Reshaping a nanobody against a bacterial glyoxalase

A methionine on one strand of the target, a bacterial glyoxalase, meets three hydrophobic side chains of the starting binder, a nanobody. Acidic residues and a pair of lysines lie nearby. All structures and binding changes here are computed predictions, not observations.

Target sequence: MKIKKIAFIGIPVTDIPRARKFYEEVLGLPVADEMMGGKWIEYAMGDNTLAIANVGEQWTPSDQGTGAALEVKDFDEAIKHLKDQKVRFAAEPFETPCCHMAVVQDPDGNKLIIHKLKPENEKGVCK

Starting binder: DVQLQASGGGSVQAGGSLRLSCVASQNVSDFEILGWYRQVPGSQRERVALIFFGEIEYAGSVEGRFTISRDNAKNSIYLQMNNLKPEDSAVYYCRARDGDDYWGQGTQVTVSS

Backbone model:
Amino acid sequence: MKIKKIAFIGIPVTDIPRARKFYEEVLGLPVADEMMGGKWIEYAMGDNTLAIANVGEQWTPSDQGTGAALEVKDFDEAIKHLKDQKVRFAAEPFETPCCHMAVVQDPDGNKLIIHKLKPENEKGVCK
Amino acid sequence: DVQLQASGGGSVQAGGSLRLSCVASQNVSDFEILGWYRQVPGSQRERVALIFFGEIEYAGSVEGRFTISRDNAKNSIYLQMNNLKPEDSAVYYCRARDGDDYWGQGTQVTVSS
């Protein structure tokens, strides 16, 4: 078996209209496609796809699972925006030698990592 | 690399039927998306029929008239087109996606009144 790539990251949600407001309006993700009569929405993330889906009881939201890390252009601006929008933070902003991070939750409690790689002149030892 | 070969297009009078075929170079069960799209010159390619994780969807303009299916033994997907109308005239493209997106070369369907 040979894994070629990550084809998409799927996020289960319980209320598509509510989730769409978060992913499209709060996070600003561009809609790439809608499938399953609107129960599966795909967002273009460069060469990657992030999807939200309401596809029944086999796949439900969790606040204890894996989360996608979303690279932002300006970390302080992103955090201010998310705070202004009253987004729930599971982890307040922190940093490592290589990056700035925070953990937020969507309306169903799914975790997302807000990530910004530090510029080369600010990096410490990345280990 | 995946190759998709579309065929079955042609000319037919309104009310007629055609069956499009698309043969893949690998097992069609390996794809999360299988579909048929169509394009008239000067317009964007539009979705006609889709199989997405086994769930089937149709464009409203073809629902009840077109049927998408697949045959895993023949590595093929099909589009049965019944009660054809002049507005169904287009180049029809098959699509398969396994994380990477693949398109057939297209097959022309022409419906005359």

Numbering is sequential along each chain, not by an antibody scheme. Each mutant is compared with the parent sequence, the best design so far, and replacements always refer to the binder.

1. Logged F52L, E57D and D100S. F52 rests on target M35, M36 and W40, E57 hydrogen-bonds to the backbone of target M36 and G37, and D100 pairs with target K4 and K5. Predicted affinity: worsened. No reliable pose emerges; the shorter side chains may fall short of these partners. The parent sequence stays.

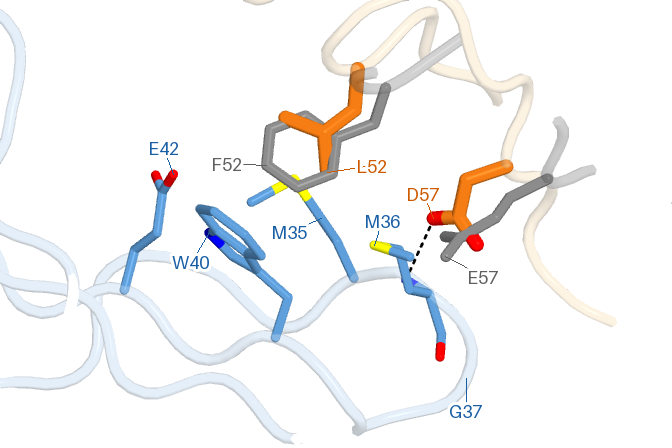
F52L and E57D near target M35, M36 and W40, with old side chains gray, new ones orange and target residues blue. The close-ups each come from a single predicted structure, whose polar contacts are dashed; the text counts only contacts that most of the models share.

2. In CDR1, E32 lies against target F8 and I33 against target M35; Y58 in CDR2 has no steady partner. What E32Y, I33Y and Y58I produce in the model is tighter binding. Both new tyrosines retain the packing, and Y33 adds a hydrogen bond to target D33, a plausible source of the gain. I58 stays uninvolved. This becomes the parent sequence.

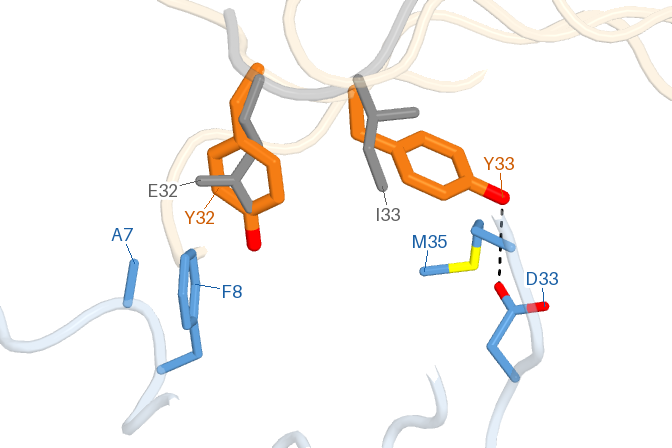
I33Y and E32Y near target F8, D33 and M35.

3. Binder Y32 and F53 both touch target F8, F53 also meets target W40, and D98 pairs with target K4. If Y32D, F53R and D98R are applied, predicted binding goes down sharply. The pose is uncertain. Charges probably suit the aromatic patch poorly, and R98 could repel the lysine. Nothing carries forward.

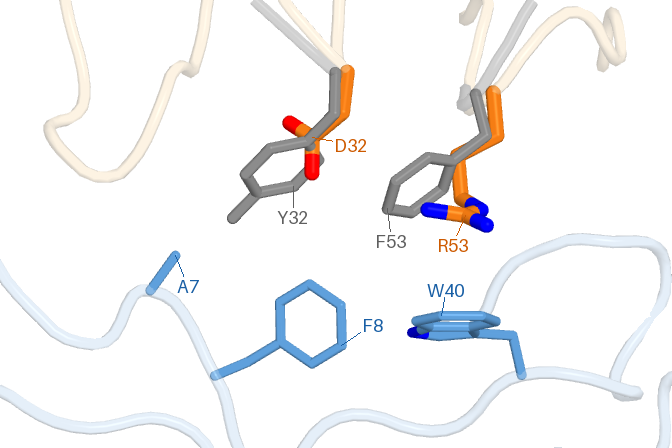
F53R and Y32D near target F8 and W40.

4. In CDR3, R97 forms a salt bridge with target E42, D98 another with target K4, and G99 a backbone hydrogen bond to target K5. R97K, D98Y and G99L are expected to lower affinity greatly, and are discarded. Without a dependable pose, lost charge pairing and crowding by leucine are only guesses.

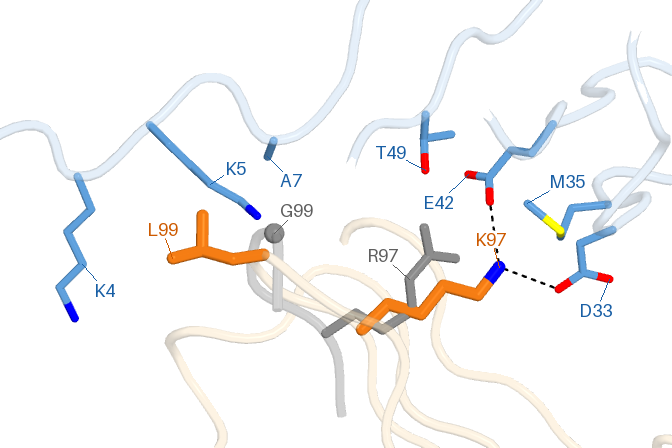
R97K and G99L near target K5, A7 and E42.

5. Let's talk about Y33I, I58Y and G99A. Y33 touches target D33 and M35, I58 has no lasting contact, and G99 bonds to target K5. The combination hurts predicted binding and is dropped. A99 packs on target K5 and A7, and binder Y32 and R97 gain hydrogen bonds, but I33 cannot bond to target D33. That loss may outweigh the additions.

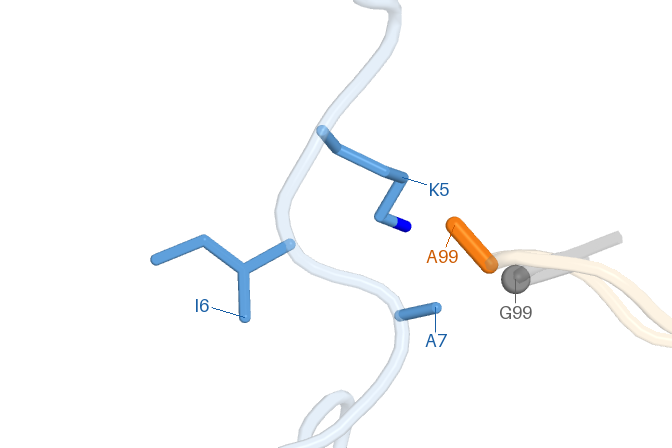
G99A near target K5, I6 and A7.

6. Logged Y32N, D100H and D101Y. Y32 lies on target F8, D100 pairs with target K4 and K5, and D101 has no steady partner. Predicted affinity: improved. The pose shifts: N32 only grazes target F8, H100 hydrogen-bonds to target D47 and the G46 backbone, and Y101 packs on target A32 and E42, bonding to the latter. Binder D30 takes over target K4 from D98, and framework Y37 reaches target D33. Neutral rings likely suit these acidic surroundings better than aspartates. This is the new parent sequence.

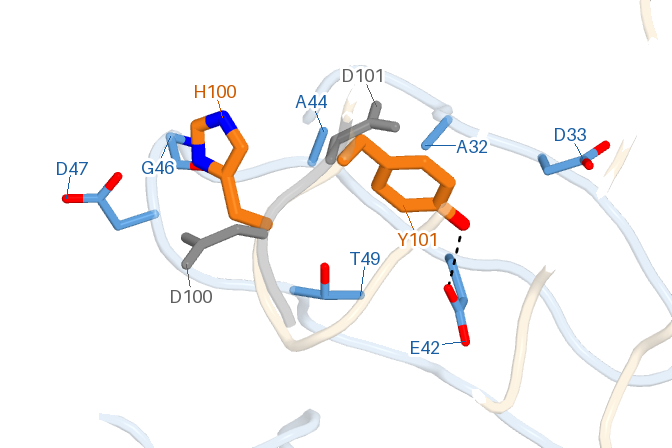
D100H and D101Y near target A32, E42, G46 and D47.

7. F52 covers target M35, M36 and W40, E57 bonds to the target's M36 backbone, and R97 engages target A7, E42 and T49. What F52Y, E57G and R97M produce is much weaker predicted binding, with no trustworthy pose. Methionine cannot supply arginine's salt bridge, which may contribute. The parent sequence stands.

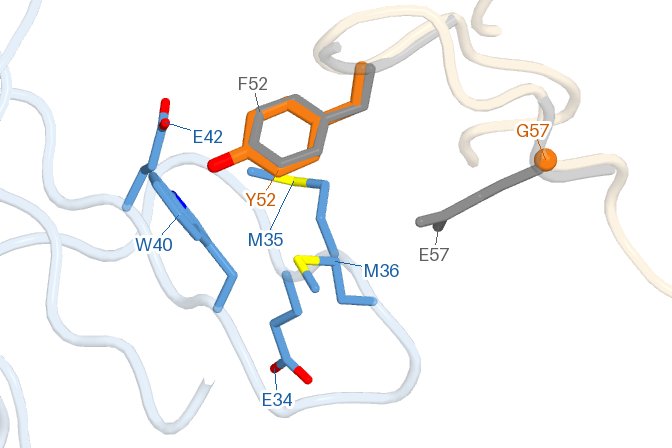
F52Y and E57G near target M35, M36 and W40.

8. D30 pairs with target K4, F52 sits on the target's methionines and W40, and Y101 meets target A32 and E42. If D30G, F52G and Y101R are applied, modelled binding falls steeply and the pose is unresolved. Removing a charge and two rings presumably strips away too much contact. None is kept.

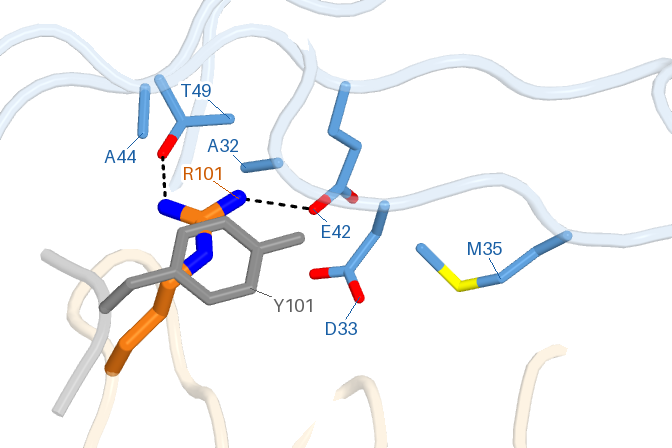
Y101R near target A32, D33 and E42.

9. R95 bonds to the target's A32 backbone, R97 pairs with target E42, and D98 with target K5. R95L, R97H and D98Q are expected to lower affinity substantially. No convincing pose forms, perhaps because CDR3 gives up three charges facing polar partners. The parent sequence is retained.

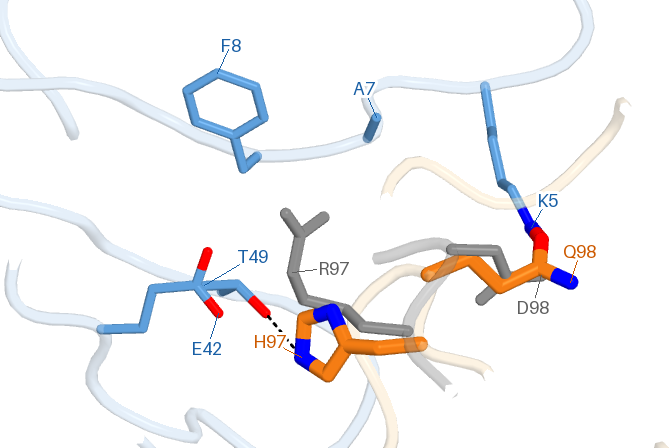
R97H and D98Q near target K5, A7 and E42.

10. Let's talk about R95P, G99N and H100D. R95 bonds to target A32, G99's backbone to target T49, and H100 to target G46 and D47. Predicted binding suffers badly, and the mutant is set aside without a clear pose. Proline may distort the base of CDR3, while aspartate could repel target D47.

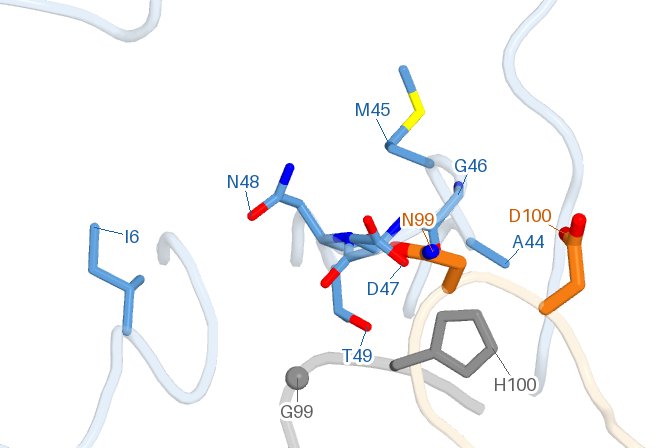
G99N and H100D near target G46, D47 and T49.

11. Logged H100D and Y101N. H100 holds the target's G46–D47 loop, and Y101 touches target A32 and E42. Predicted affinity: worsened. The pose shifts, D100 returns to target K4 and K5, and N101 finds no steady partner. Binder D30 and Y37 lose their bonds too, suggesting that the two rings together support the arrangement from mutant 6, which remains the parent sequence.

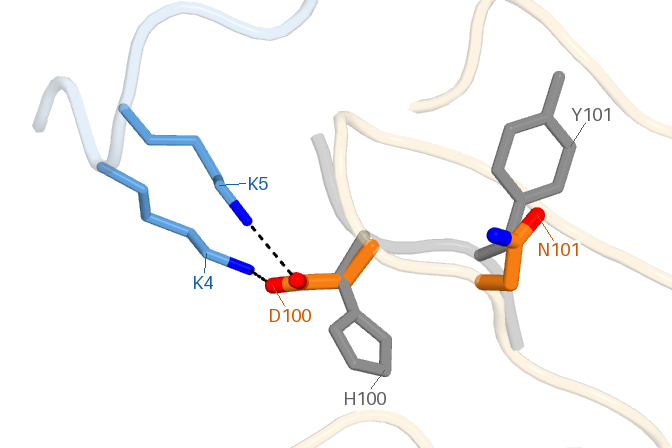
H100D and Y101N with target K4 and K5.

12. L34 in CDR1 has no steady target contact, while G99 bonds through its backbone to target T49. What L34T and G99S produce is tighter predicted binding. S99 keeps those bonds, packs on target A7 and adds a hydrogen bond to the target's D47 backbone. Binder F52 trades target M36 for E42. A small hydroxyl side chain seems to fit here, though T34, still without contacts, could help indirectly. Both join the parent sequence.

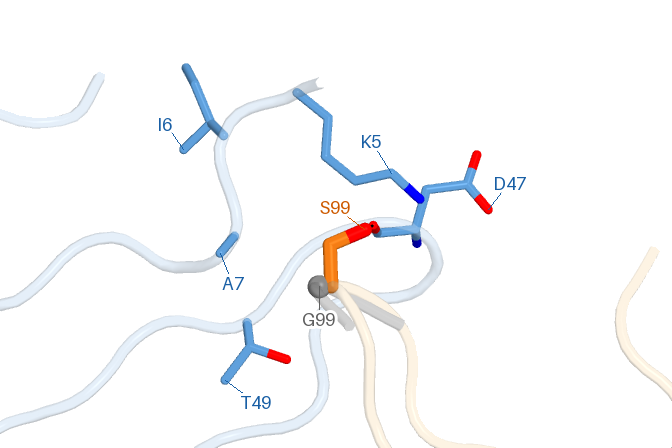
G99S near target A7, D47 and T49.

13. F52 rests on target M35, W40 and E42, F53 on target F8, and S99 against target A7, D47 and T49. If F52D, F53I and S99N are applied, predicted binding drops heavily, leaving no credible pose. Aspartate probably fits poorly beside hydrophobic residues and a glutamate. The parent sequence is unchanged.

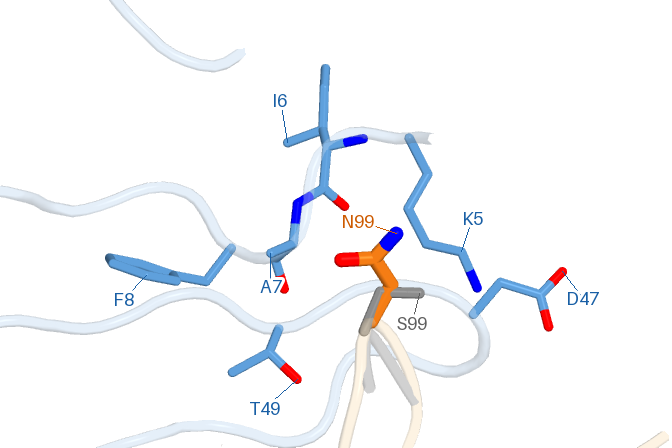
S99N near target A7, D47 and T49.

14. R95 bonds to target A32, S99 to target D47 and T49, and Y101 to target E42. R95N, S99A and Y101L are expected to lower affinity markedly. In a shifted pose, N95 and L101 lack steady partners, and A99 merely packs on target K5 and A7. The missing hydrogen bonds likely matter. The mutant is dropped.

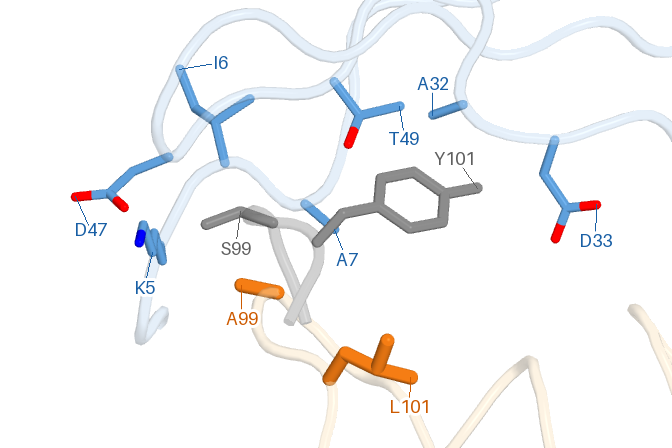
S99A and Y101L near target K5, A7, A32 and T49.

15. Let's talk about F52W, E57I and R97N. F52 contacts target M35, W40 and E42, E57 the target's M36 backbone, and R97 target A7, E42 and T49. The set greatly hurts predicted binding and is not kept. The pose is unreliable; tryptophan may be too bulky, and asparagine cannot replace the salt bridge.

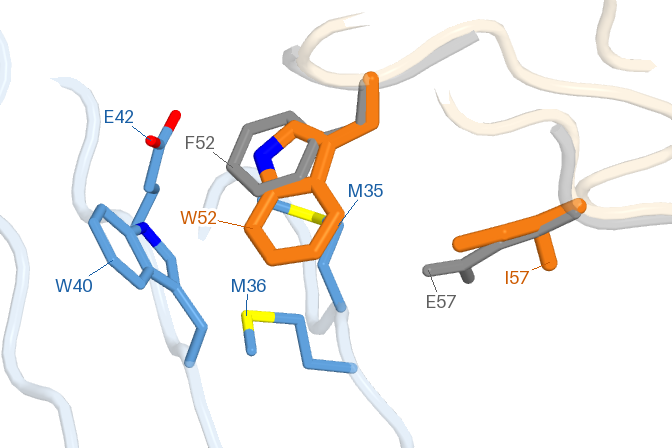
F52W and E57I near target M35, M36 and W40.

16. Logged E57R and Y101H. E57 bonds to the target's M36 backbone, and Y101 spans target A32, E42 and A44. Predicted affinity: much worsened. No firm pose separates the charge reversal from the shorter ring, so either could be responsible. The parent sequence holds.

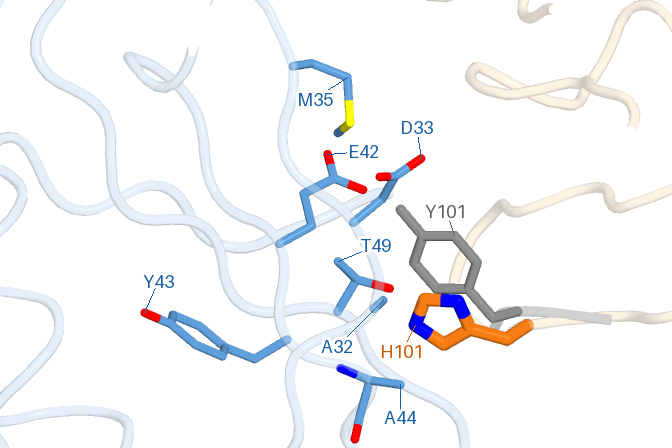
Y101H near target A32, E42 and A44.

17. Binder Y33 bonds to target D33, F52 packs on target M35 and W40, and D98 pairs with target K5. What Y33F, F52L and D98S produce is far weaker modelled binding, with no settled pose. Losing a hydroxyl, a ring and a charge may add up. None carries forward.

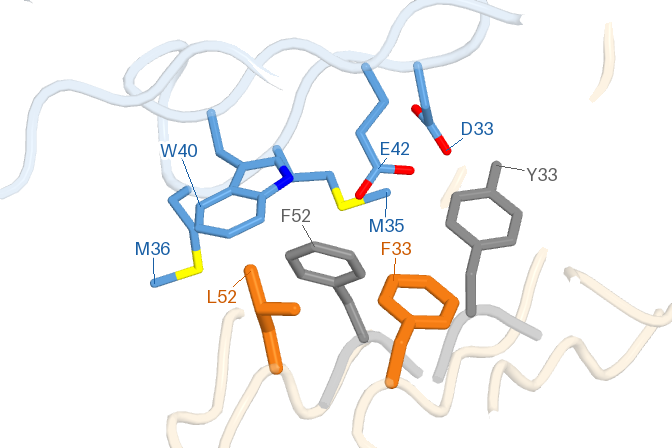
F52L and Y33F near target D33, M35 and W40.

18. F53 touches target F8, while R97 and Y101 both bond to target E42. If F53Y, R97E and Y101P are applied, predicted binding goes far down, and the pose is doubtful. E97 would probably repel target E42, and proline cannot make tyrosine's hydrogen bond. The mutant is discarded.

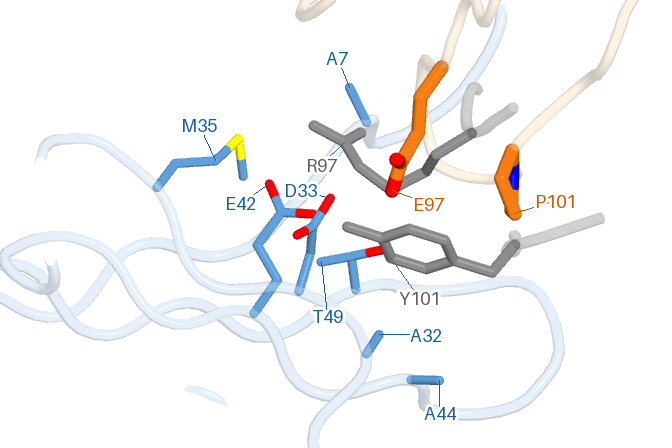
R97E and Y101P near target A7, E42 and A44.

Mutant 12 is the best overall, predicted to bind far better than the start, with moderate confidence in its interface. It carries E32N, I33Y, L34T, Y58I, G99S, D100H and D101Y.

Final binder: DVQLQASGGGSVQAGGSLRLSCVASQNVSDFNYTGWYRQVPGSQRERVALIFFGEIEIAGSVEGRFTISRDNAKNSIYLQMNNLKPEDSAVYYCRARDSHYYWGQGTQVTVSS

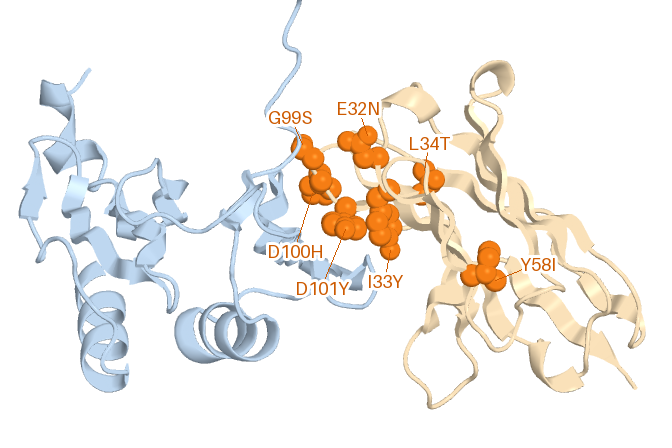
The whole final complex, with the target pale blue, the binder pale orange and side chains that differ from the start as orange spheres.

The predictions favor hydrophobic packing ringed by matched polar groups. Binder L50, F52 and Y33 cover target M35, and F53 meets target F8. Target D33 takes bonds from binder Y33, Y37 and R47, and target E42 from binder R97 and Y101. Binder D30 and D98 offer acids to target K4 and K5, while binder E57 and R95 bond to the target backbone. Beside target D47, the favored binder residues are a small serine at 99 and histidine at 100.

The predictions argue against replacing binder F52, R97 or Y101, putting charges on the aromatic patch, exceeding serine's size at 99, or restoring aspartate at 100. Every mutant combines replacements, so these preferences are inferences, and no single position is tested alone.